The target is the thiamine biosynthesis protein ThiS from Pseudomonadota.

Target sequence: MSDFITITLNGEHFSTAAQTTLSSLVEQLGMAQGRIAIERNREIVPRSEHAATALENGDVIEIVHAIGGG

The binder is a nanobody, numbered here sequentially along its chain. Starting sequence: EVQLQASGGGLVQAGGSLRLSCAASRSLSSFLAMGWYRQAPGKQRELVASILSNGDINYPDSVKGRFAISRDNAENTVYLQMNSLKPEDTAVYYCNTLDRSIRFFWGQGTQVTVSS

Folding the sequences together gives this model.
Amino acid sequence: MSDFITITLNGEHFSTAAQTTLSSLVEQLGMAQGRIAIERNREIVPRSEHAATALENGDVIEIVHAIGGG
Amino acid sequence: EVQLQASGGGLVQAGGSLRLSCAASRSLSSFLAMGWYRQAPGKQRELVASILSNGDINYPDSVKGRFAISRDNAENTVYLQMNSLKPEDTAVYYCNTLDRSIRFFWGQGTQVTVSS
Repeated sequence: MSDFITITLNGEHFSTAAQTTLSSLVEQLGMAQGRIAIERNREIVPRSEHAATALENGDVIEIVHAIGGG
Repeated sequence: EVQLQASGGGLVQAGGSLRLSCAASRSLSSFLAMGWYRQAPGKQRELVASILSNGDINYPDSVKGRFAISRDNAENTVYLQMNSLKPEDTAVYYCNTLDRSIRFFWGQGTQVTVSS
């Protein structure tokens, strides 16, 4: 299956494979080692839930570094 | 600040090929993702190819097998090889990048016109 979904990532449209989880997105972006916080649809998703949280078309995702960034 | 310069568009007959280039003002290793998008008149902008920092490449079914994204780190350039072009591929093509601060940067578009 090679279907794509479109999400909003930090304010911009971003396309990724269907069935992508938050943890796999973070890994694909090379951010698995960093201290990050993720909001999905304006709600914080704890790190322990990232692997079980599948993205859906139209999701609004915010990823930020845990220590303020510019 | 990231600057992206897209080029290589033009007029081509159906069945032909074009190669688009996107020169970046920074090393490509500084980006989390790089991509090509297109927008035809009256339609939403859509992904045509992406390459992530881990090397994963994604294509929608509409271009899979016909388009290929690649990069040349020594030239700080991302390419889109477009083969077997169809009139439906007519659009303005844009490249973009996602930097490590999770900010998107877009290049100016380049027009691709495929005549039937």

Every structure and every binding outcome below was computed by a structure prediction model; none was measured in an assay.

## Variant 1: L52I

L52I, when placed in the parent sequence, was predicted to shift binding unfavorably, so the parent sequence stayed as it was. Residue 52 sits in CDR2, the second of the nanobody's three variable loops. The mutation exchanged one aliphatic side chain for another of the same size but a different shape, with the branch moved closer to the backbone. The model did not settle on a placement for the binder either before or after the change, so there were no dependable contacts to explain the result. At most, one may infer that the shape of the side chain mattered here as well as its greasiness.

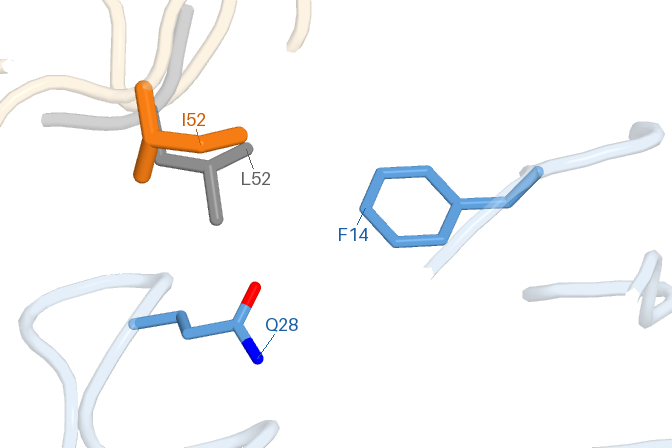
Close-up of L52I, with the old side chain in gray, the new one in orange and the target's Phe14 and Gln28 in blue. Dashes in these pictures mark polar contacts in a single prediction; the text follows the consensus of the predictions, so the two can differ.

## Variant 2: I102V

Consider I102V, a mutation in CDR3, the third variable loop. Relative to the parent sequence, the predicted affinity for the target was neither raised nor lowered, and the mutation was not carried forward. Valine is isoleucine with one carbon fewer: still branched, still hydrophobic, slightly smaller. The binder's placement remained unsettled in both versions, so the contacts could not say why the trim made no difference. A plausible inference is that valine kept enough of the hydrophobic bulk.

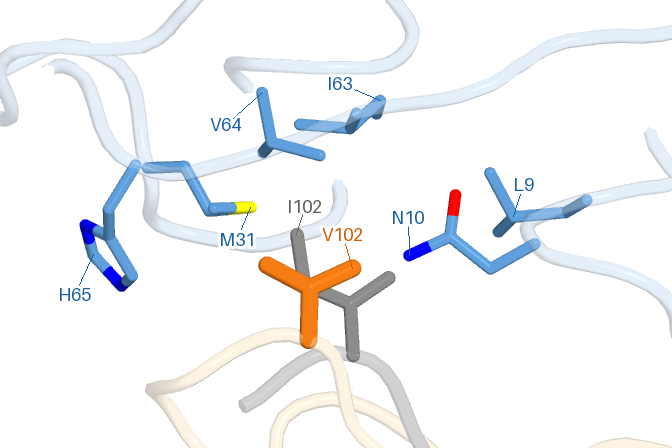
Close-up of I102V, with the target's Leu9, Asn10, Met31, Ile63, Val64 and His65.

## Variant 3: I102A

If we introduced I102A, what the model led us to expect was looser binding. The parent sequence was kept. Alanine is also hydrophobic, but it has only a single carbon in its side chain, so this mutation removed most of what Ile102 could offer a partner. Again there was no reliable placement to compare. Set beside the valine variant, though, the result suggests that position 102 tolerated a small loss of bulk but not a large one.

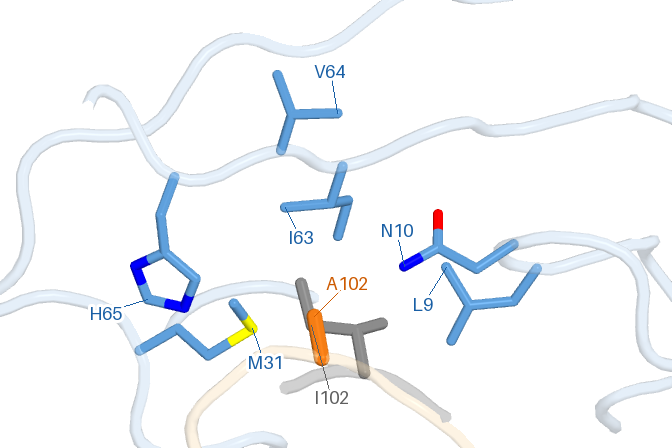
Close-up of I102A, with the target's Leu9, Asn10, Met31, Ile63, Val64 and His65.

## Variant 4: F104W

As far as binding the target goes, F104W was predicted to be beneficial, and it was carried into the parent sequence. Residue 104 also lies in CDR3. The starting Phe104 had no trustworthy placement, but Trp104 did: its side chain formed a hydrogen bond to the backbone of the target's Leu9 and rested against Asn10, Glu12 and Phe14. Both residues are large and aromatic, but tryptophan also carries a polar group in its ring system, which phenylalanine lacks. That extra hydrogen-bonding ability is a likely reason for the gain.

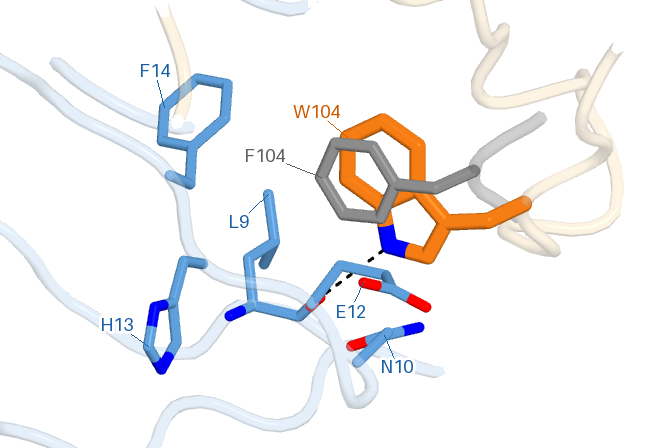
Close-up of F104W, with the target's Leu9, Asn10, Glu12, His13 and Phe14.

## Variant 5: Y59V + W104Y

Y59V + W104Y, when placed in the new parent sequence, was predicted to shift binding unfavorably, and neither mutation was kept. In CDR2, Tyr59 had made only slight contact with the target's Phe4. In CDR3, Trp104 had its hydrogen bond to the Leu9 backbone and its contacts with Asn10, Glu12 and Phe14. With both residues changed, the model no longer found a dependable placement for either. Tyrosine is aromatic and can form hydrogen bonds, yet it is smaller than tryptophan, so lost bulk may have contributed. Because the mutations came together, the blame cannot be divided between them.

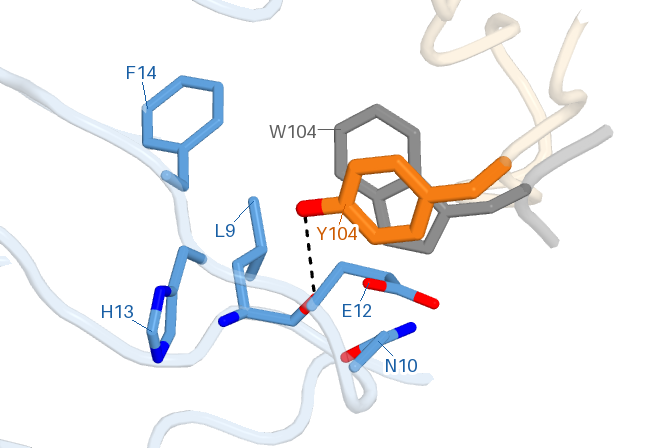
Close-up of W104Y, with the target's Leu9, Asn10, Glu12, His13 and Phe14.

## Variant 6: N54T + W104M

Consider N54T + W104M. Relative to the parent sequence, the predicted affinity for the target was lowered, and both mutations were dropped. Asn54, in CDR2, had rested against the target's Gln28, while Trp104 held its place near Leu9, Asn10, Glu12 and Phe14. Neither replacement had a settled position. Methionine is hydrophobic and flexible, but it has no aromatic ring and is a poor hydrogen-bonding partner, so it could not be expected to replace what tryptophan did. How much the loss of Asn54 added remains unknown.

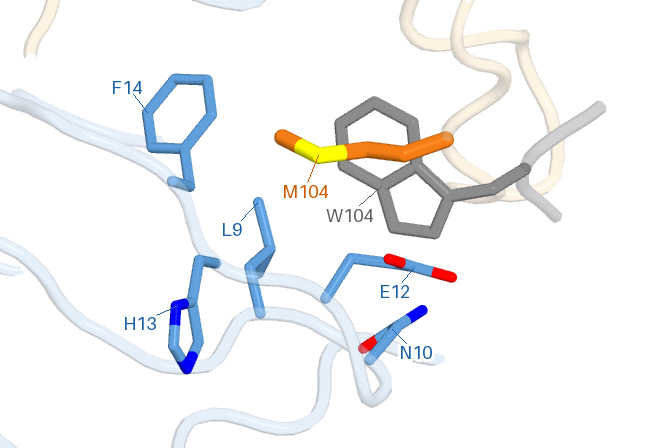
Close-up of W104M, with the target's Leu9, Asn10, Glu12, His13 and Phe14.

## Variant 7: N54A + W104E

If we introduced N54A + W104E, what the model predicted we would see was much looser binding, so the parent sequence stood. Alanine removed the polar group that Asn54 had placed beside the target's Gln28. Glutamate replaced a large aromatic residue with a negatively charged one, in a spot where Trp104 had been touching the target's own Glu12. Like charges repel, which offers a reasonable inference for the size of the drop. Still, the binder's placement was lost altogether, and the two mutations were not tested apart.

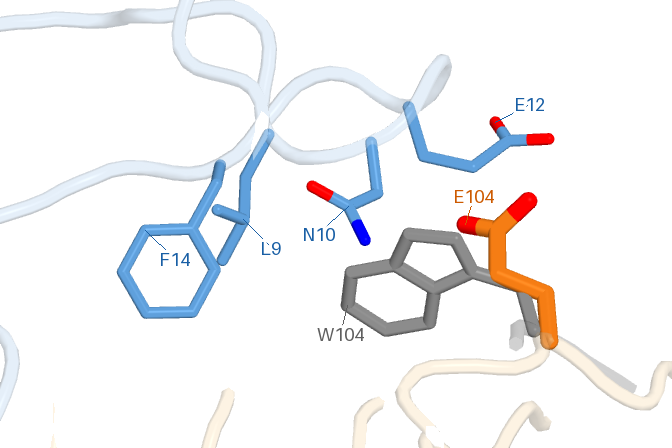
Close-up of W104E, with the variant laid onto the earlier design's pose and the target's Leu9, Asn10, Glu12 and Phe14 shown.

## Variant 8: S53K

As far as binding the target goes, S53K was predicted to be beneficial, and it joined the parent sequence. In CDR2, the side chain of Ser53 had formed a hydrogen bond to the backbone of the target's Leu29. Lys53 gave that up. Instead, its backbone paired with the backbone of Gln28 through a hydrogen bond, and its side chain lay along Leu29. Lysine has a long hydrocarbon stretch below its charged end, so it could cover more of Leu29 than serine could. That is the probable source of the improvement.

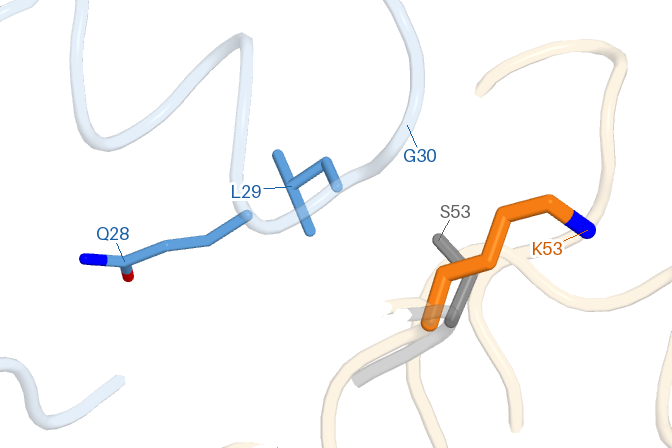
Close-up of S53K, with the target's Gln28, Leu29 and Gly30.

## Variant 9: I102F

I102F, when placed in the parent sequence, was predicted to shift binding favorably, and it was carried forward. By now residue 102 had a clear position. Ile102 made a hydrogen bond through its backbone to the target's Asn10, and its side chain touched Met31, Ile63, Val64 and His65. Phe102 kept all of this and reached Ile36 as well. The likely explanation is simple: a larger hydrophobic side chain covered more of a largely hydrophobic patch. This also fits the earlier variants, in which valine held steady and alanine fell short.

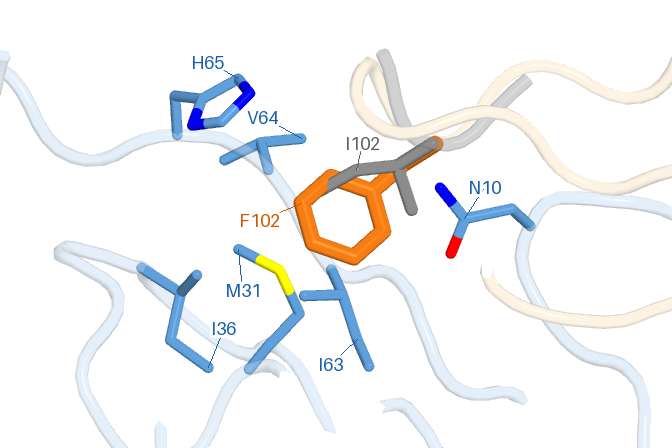
Close-up of I102F, with the target's Asn10, Met31, Ile36, Ile63, Val64 and His65.

## Variant 10: S50L + W104V

Consider S50L + W104V. Relative to the parent sequence, the predicted affinity for the target was raised, and both mutations were kept. Ser50, in CDR2, had only grazed the target's Ser15, whereas Leu50 sat against Thr16. At position 104 the change looked like a sacrifice: Val104 touched only Glu12, losing the hydrogen bond to Leu9 and the contacts with Leu9, Asn10 and Phe14.

The whole binder had shifted, however. Ala33 now met Phe14, Leu47 met Phe4, and Lys53 paired backbone to backbone with Gln28. In exchange, Leu32 left Met31, Leu52 left Phe14, and the Tyr37 side chain lost its hydrogen bond to the backbone of His13. The new arrangement as a whole may have outweighed the loss at 104, but neither mutation can be credited alone.

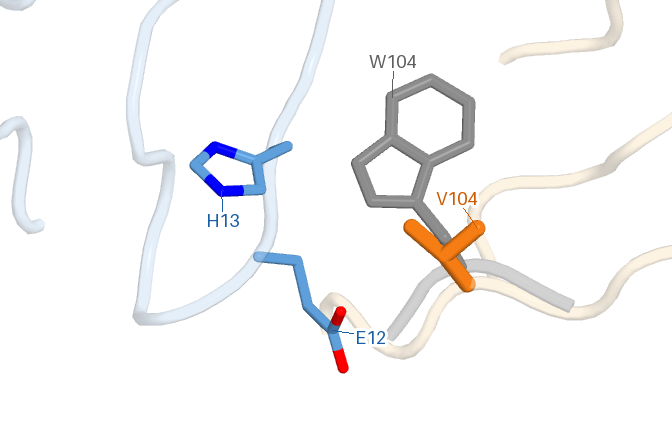
Close-up of W104V, with the old binder laid onto the new pose and the target's Glu12 and His13 shown.

## Variant 11: L50S + V104F

If we introduced L50S + V104F, what the model predicted we would see was much looser binding, and the parent sequence was retained. Ser50 had no lasting contact with the target, where Leu50 had rested on Thr16. Phe104 touched more than Val104 had, adding Leu9 and Phe14 to Glu12. Leu32 also regained Met31, and Phe102 gained a backbone hydrogen bond to Asn10 and contact with Ile36.

Against these gains, Asn54 lost its contact with Glu27, and Asp56 lost both its hydrogen bond to Gln28 and its contact there. The losses in CDR2 probably counted for more than the gains in CDR3, although the pair was not separated.

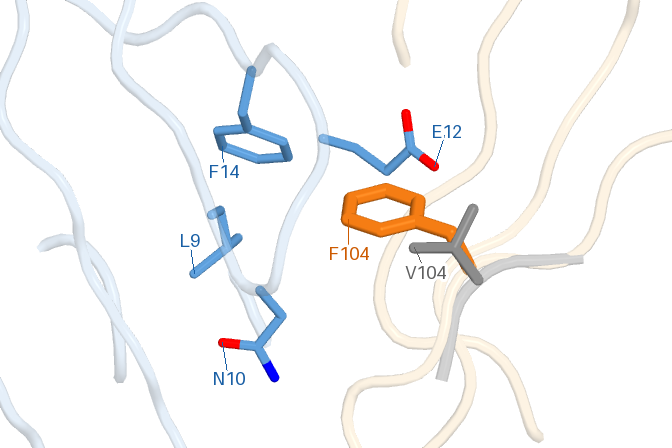
Close-up of V104F, with the old binder laid onto the new pose and the target's Leu9, Asn10, Glu12 and Phe14 shown.

## Variant 12: L32K + Y59K

As far as binding the target goes, L32K + Y59K was predicted to be detrimental, and neither mutation was kept. In CDR1, the first variable loop, Lys32 still touched the target's Leu29, as Leu32 had. Lys59 brushed Asp3 and Phe4, where Tyr59 had brushed only Phe4. Elsewhere, Tyr37 gained Ser15 and Lys53 gained Gly30, but Ala33 lost Phe14, Leu50 lost Thr16 and Pro60 lost Asp3. A positive charge near Asp3 might have been expected to help, yet any such benefit was not enough. The contacts do not show which mutation did the harm.

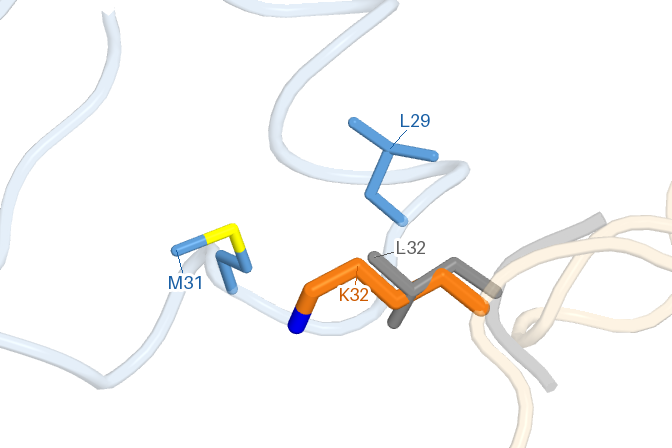
Close-up of L32K, with the target's Leu29 and Met31.

## Variant 13: D56N + N58E

D56N + N58E, when placed in the parent sequence, was predicted to shift binding unfavorably, so both were set aside. Asp56, in CDR2, had a hydrogen bond to the target's Gln28 and rested against it; Asn56 kept only a faint contact. Glu58 held on to Phe4, as Asn58 had, and added Ala17. Pro60 lost its contact with Asp3. The weakened link to Gln28 is the most visible loss and may explain the result, but the effect of N58E was never isolated.

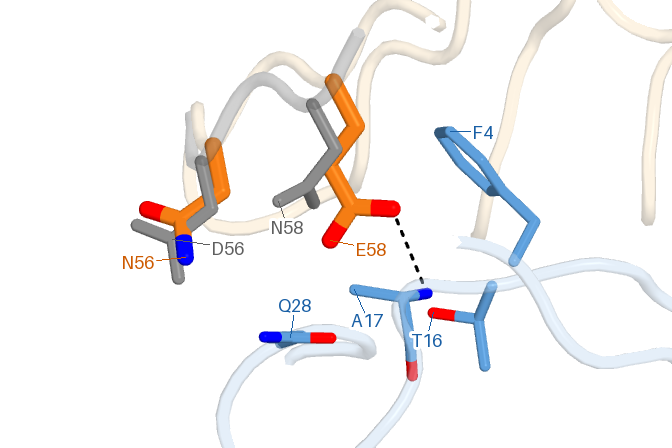
Close-up of D56N + N58E, with the target's Phe4, Thr16, Ala17 and Gln28.

## Variant 14: L52I

Consider L52I again, now in a parent sequence carrying Leu50, Lys53, Phe102 and Val104. Relative to that parent sequence, the predicted affinity for the target was greatly lowered, and the mutation was rejected. This time Leu52 had a defined role, resting against the target's Gln28. With Ile52, the model could not place the binder reliably. Since the two side chains are equally large and similarly hydrophobic, their difference in shape is the natural suspect, consistent with the first variant. The contacts show that the interface was lost, not how.

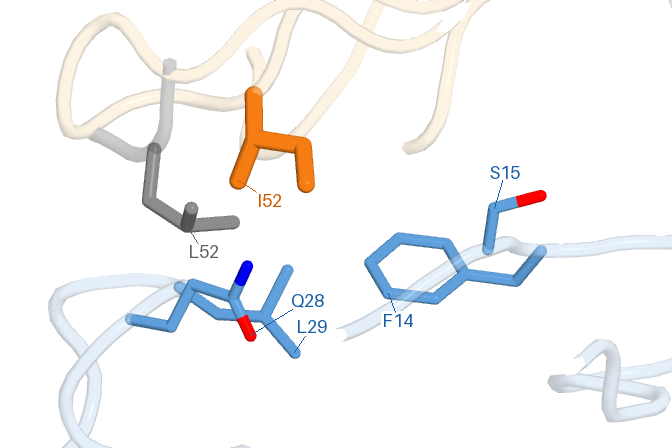
Close-up of L52I in the later parent sequence, with the target's Phe14, Ser15, Gln28 and Leu29.

## Variant 15: Y59S

If we introduced Y59S, what the model predicted we would see was looser binding, and the parent sequence was kept. Tyr59 and Ser59 both made only marginal contact with the target's Phe4, so the direct contacts do not account for the change. The differences lay elsewhere: Leu50 exchanged Thr16 for Phe14, Ala33 lost Phe14, and Pro60 lost Asp3. Losing the large aromatic ring may have disturbed its surroundings, but that is only an inference.

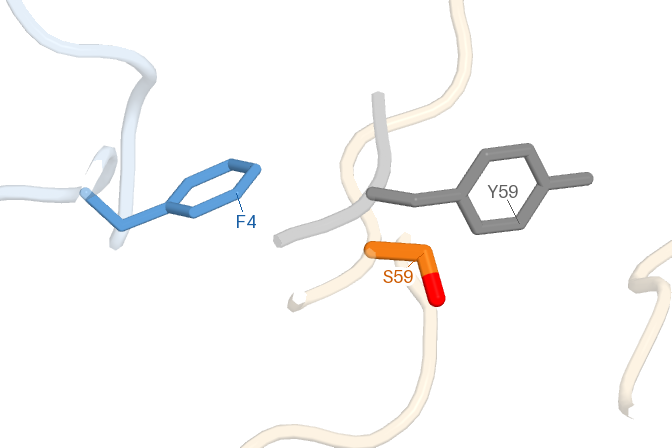
Close-up of Y59S, with the target's Phe4.

## Variant 16: V104H

As far as binding the target goes, V104H was predicted to be detrimental, and Val104 remained. His104 still touched the target's Glu12, and its side chain even gained a hydrogen bond to the backbone of His13. Meanwhile, Ala33 lost Phe14 and Pro60 lost Asp3. Exchanging a small hydrophobic residue for a larger polar one may have cost more than the new hydrogen bond returned. An added hydrogen bond, in other words, did not guarantee a better prediction.

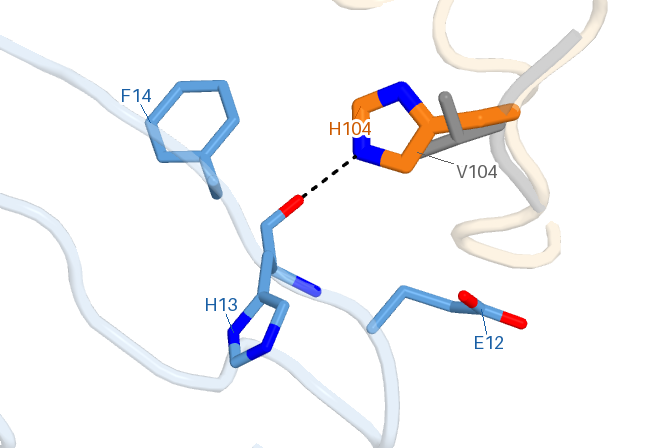
Close-up of V104H, with the target's Glu12, His13 and Phe14.

## Variant 17: L52F + F102W

L52F + F102W, when placed in the parent sequence, was predicted to shift binding favorably, and both mutations were carried forward. Leu52 had touched only the target's Gln28; Phe52 reached Phe14 and Leu29 too. Phe102 had rested against Leu9, Asn10, Met31 and Ile63; Trp102 kept these and added Leu29. The one loss was Leu32's contact with Leu29. Larger aromatic side chains probably covered more of the hydrophobic surface, but the share belonging to each mutation is unknown.

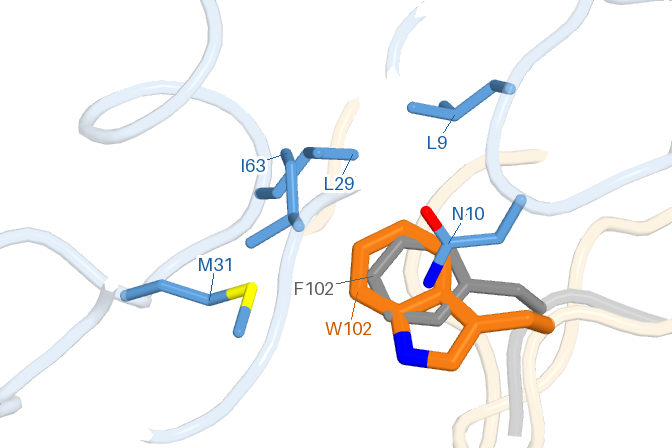
Close-up of F102W, with the target's Leu9, Asn10, Leu29, Met31 and Ile63.

## Variant 18: Y59R

Consider Y59R. Relative to the parent sequence, the predicted affinity for the target was lowered, and Tyr59 stayed. Arg59, like Tyr59, only skimmed the target's Phe4, while Leu50 lost its contact with Thr16. The direct contacts again leave the result largely unexplained. Arginine is long and can form hydrogen bonds, but it is charged and not aromatic, which may not have suited this spot.

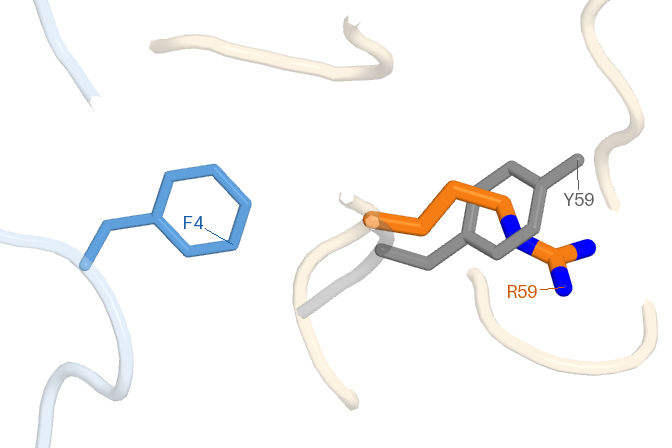
Close-up of Y59R, with the target's Phe4.

## The final design

The best design overall was the parent sequence after L52F + F102W. It differs from the start by S50L, L52F, S53K, I102W and F104V, and was predicted to bind far better, with a confidently placed interface.

Final sequence: EVQLQASGGGLVQAGGSLRLSCAASRSLSSFLAMGWYRQAPGKQRELVALIFKNGDINYPDSVKGRFAISRDNAENTVYLQMNSLKPEDTAVYYCNTLDRSWRVFWGQGTQVTVSS

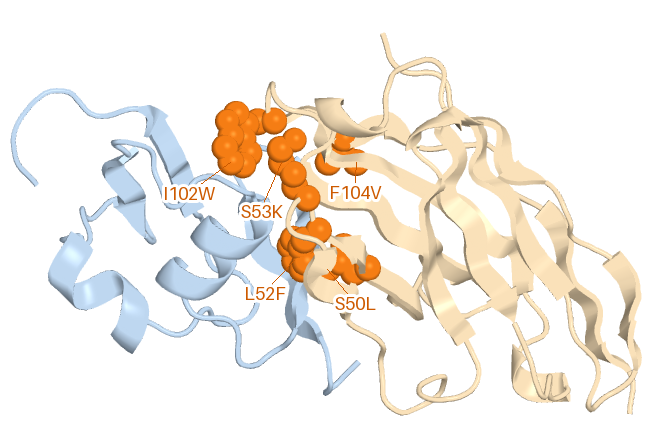
The whole final complex, with the target in pale blue, the binder in pale orange and the side chains that differ from the start as orange spheres.

## What this target wants from a binder

The predictions favor large hydrophobic side chains facing the target's Leu9, Phe14, Leu29, Met31 and Ile63. Position 102 is the clearest case: alanine was too small, valine matched isoleucine, and phenylalanine improved on it. Tryptophan then did well alongside L52F. At position 52, leucine was preferred to isoleucine twice, and phenylalanine was favored as part of that same pair. Leucine at 50 also looks useful, though it was never tested alone.

Around Gln28 and Leu29, the predictions favor a mixture of polar and extended side chains. Lys53 earned its place on its own. Asn54 and Asp56 both form hydrogen bonds in the final model, and every variant that replaced either one fared worse, though always with a second mutation present.

Position 104 depends on its surroundings. Tryptophan beat phenylalanine early on, yet valine belonged to the better arrangement that followed, where histidine did worse. Glutamate there, close to the target's Glu12, is best avoided, although it too was tested only in a pair.

Tyr59 is best left alone. Serine and arginine each lowered predicted binding by themselves, and valine and lysine did no better in pairs, even though the tyrosine hardly meets the target. The broader lesson is to judge a mutation by the whole interface: gaining a contact at one position was not enough when others were lost.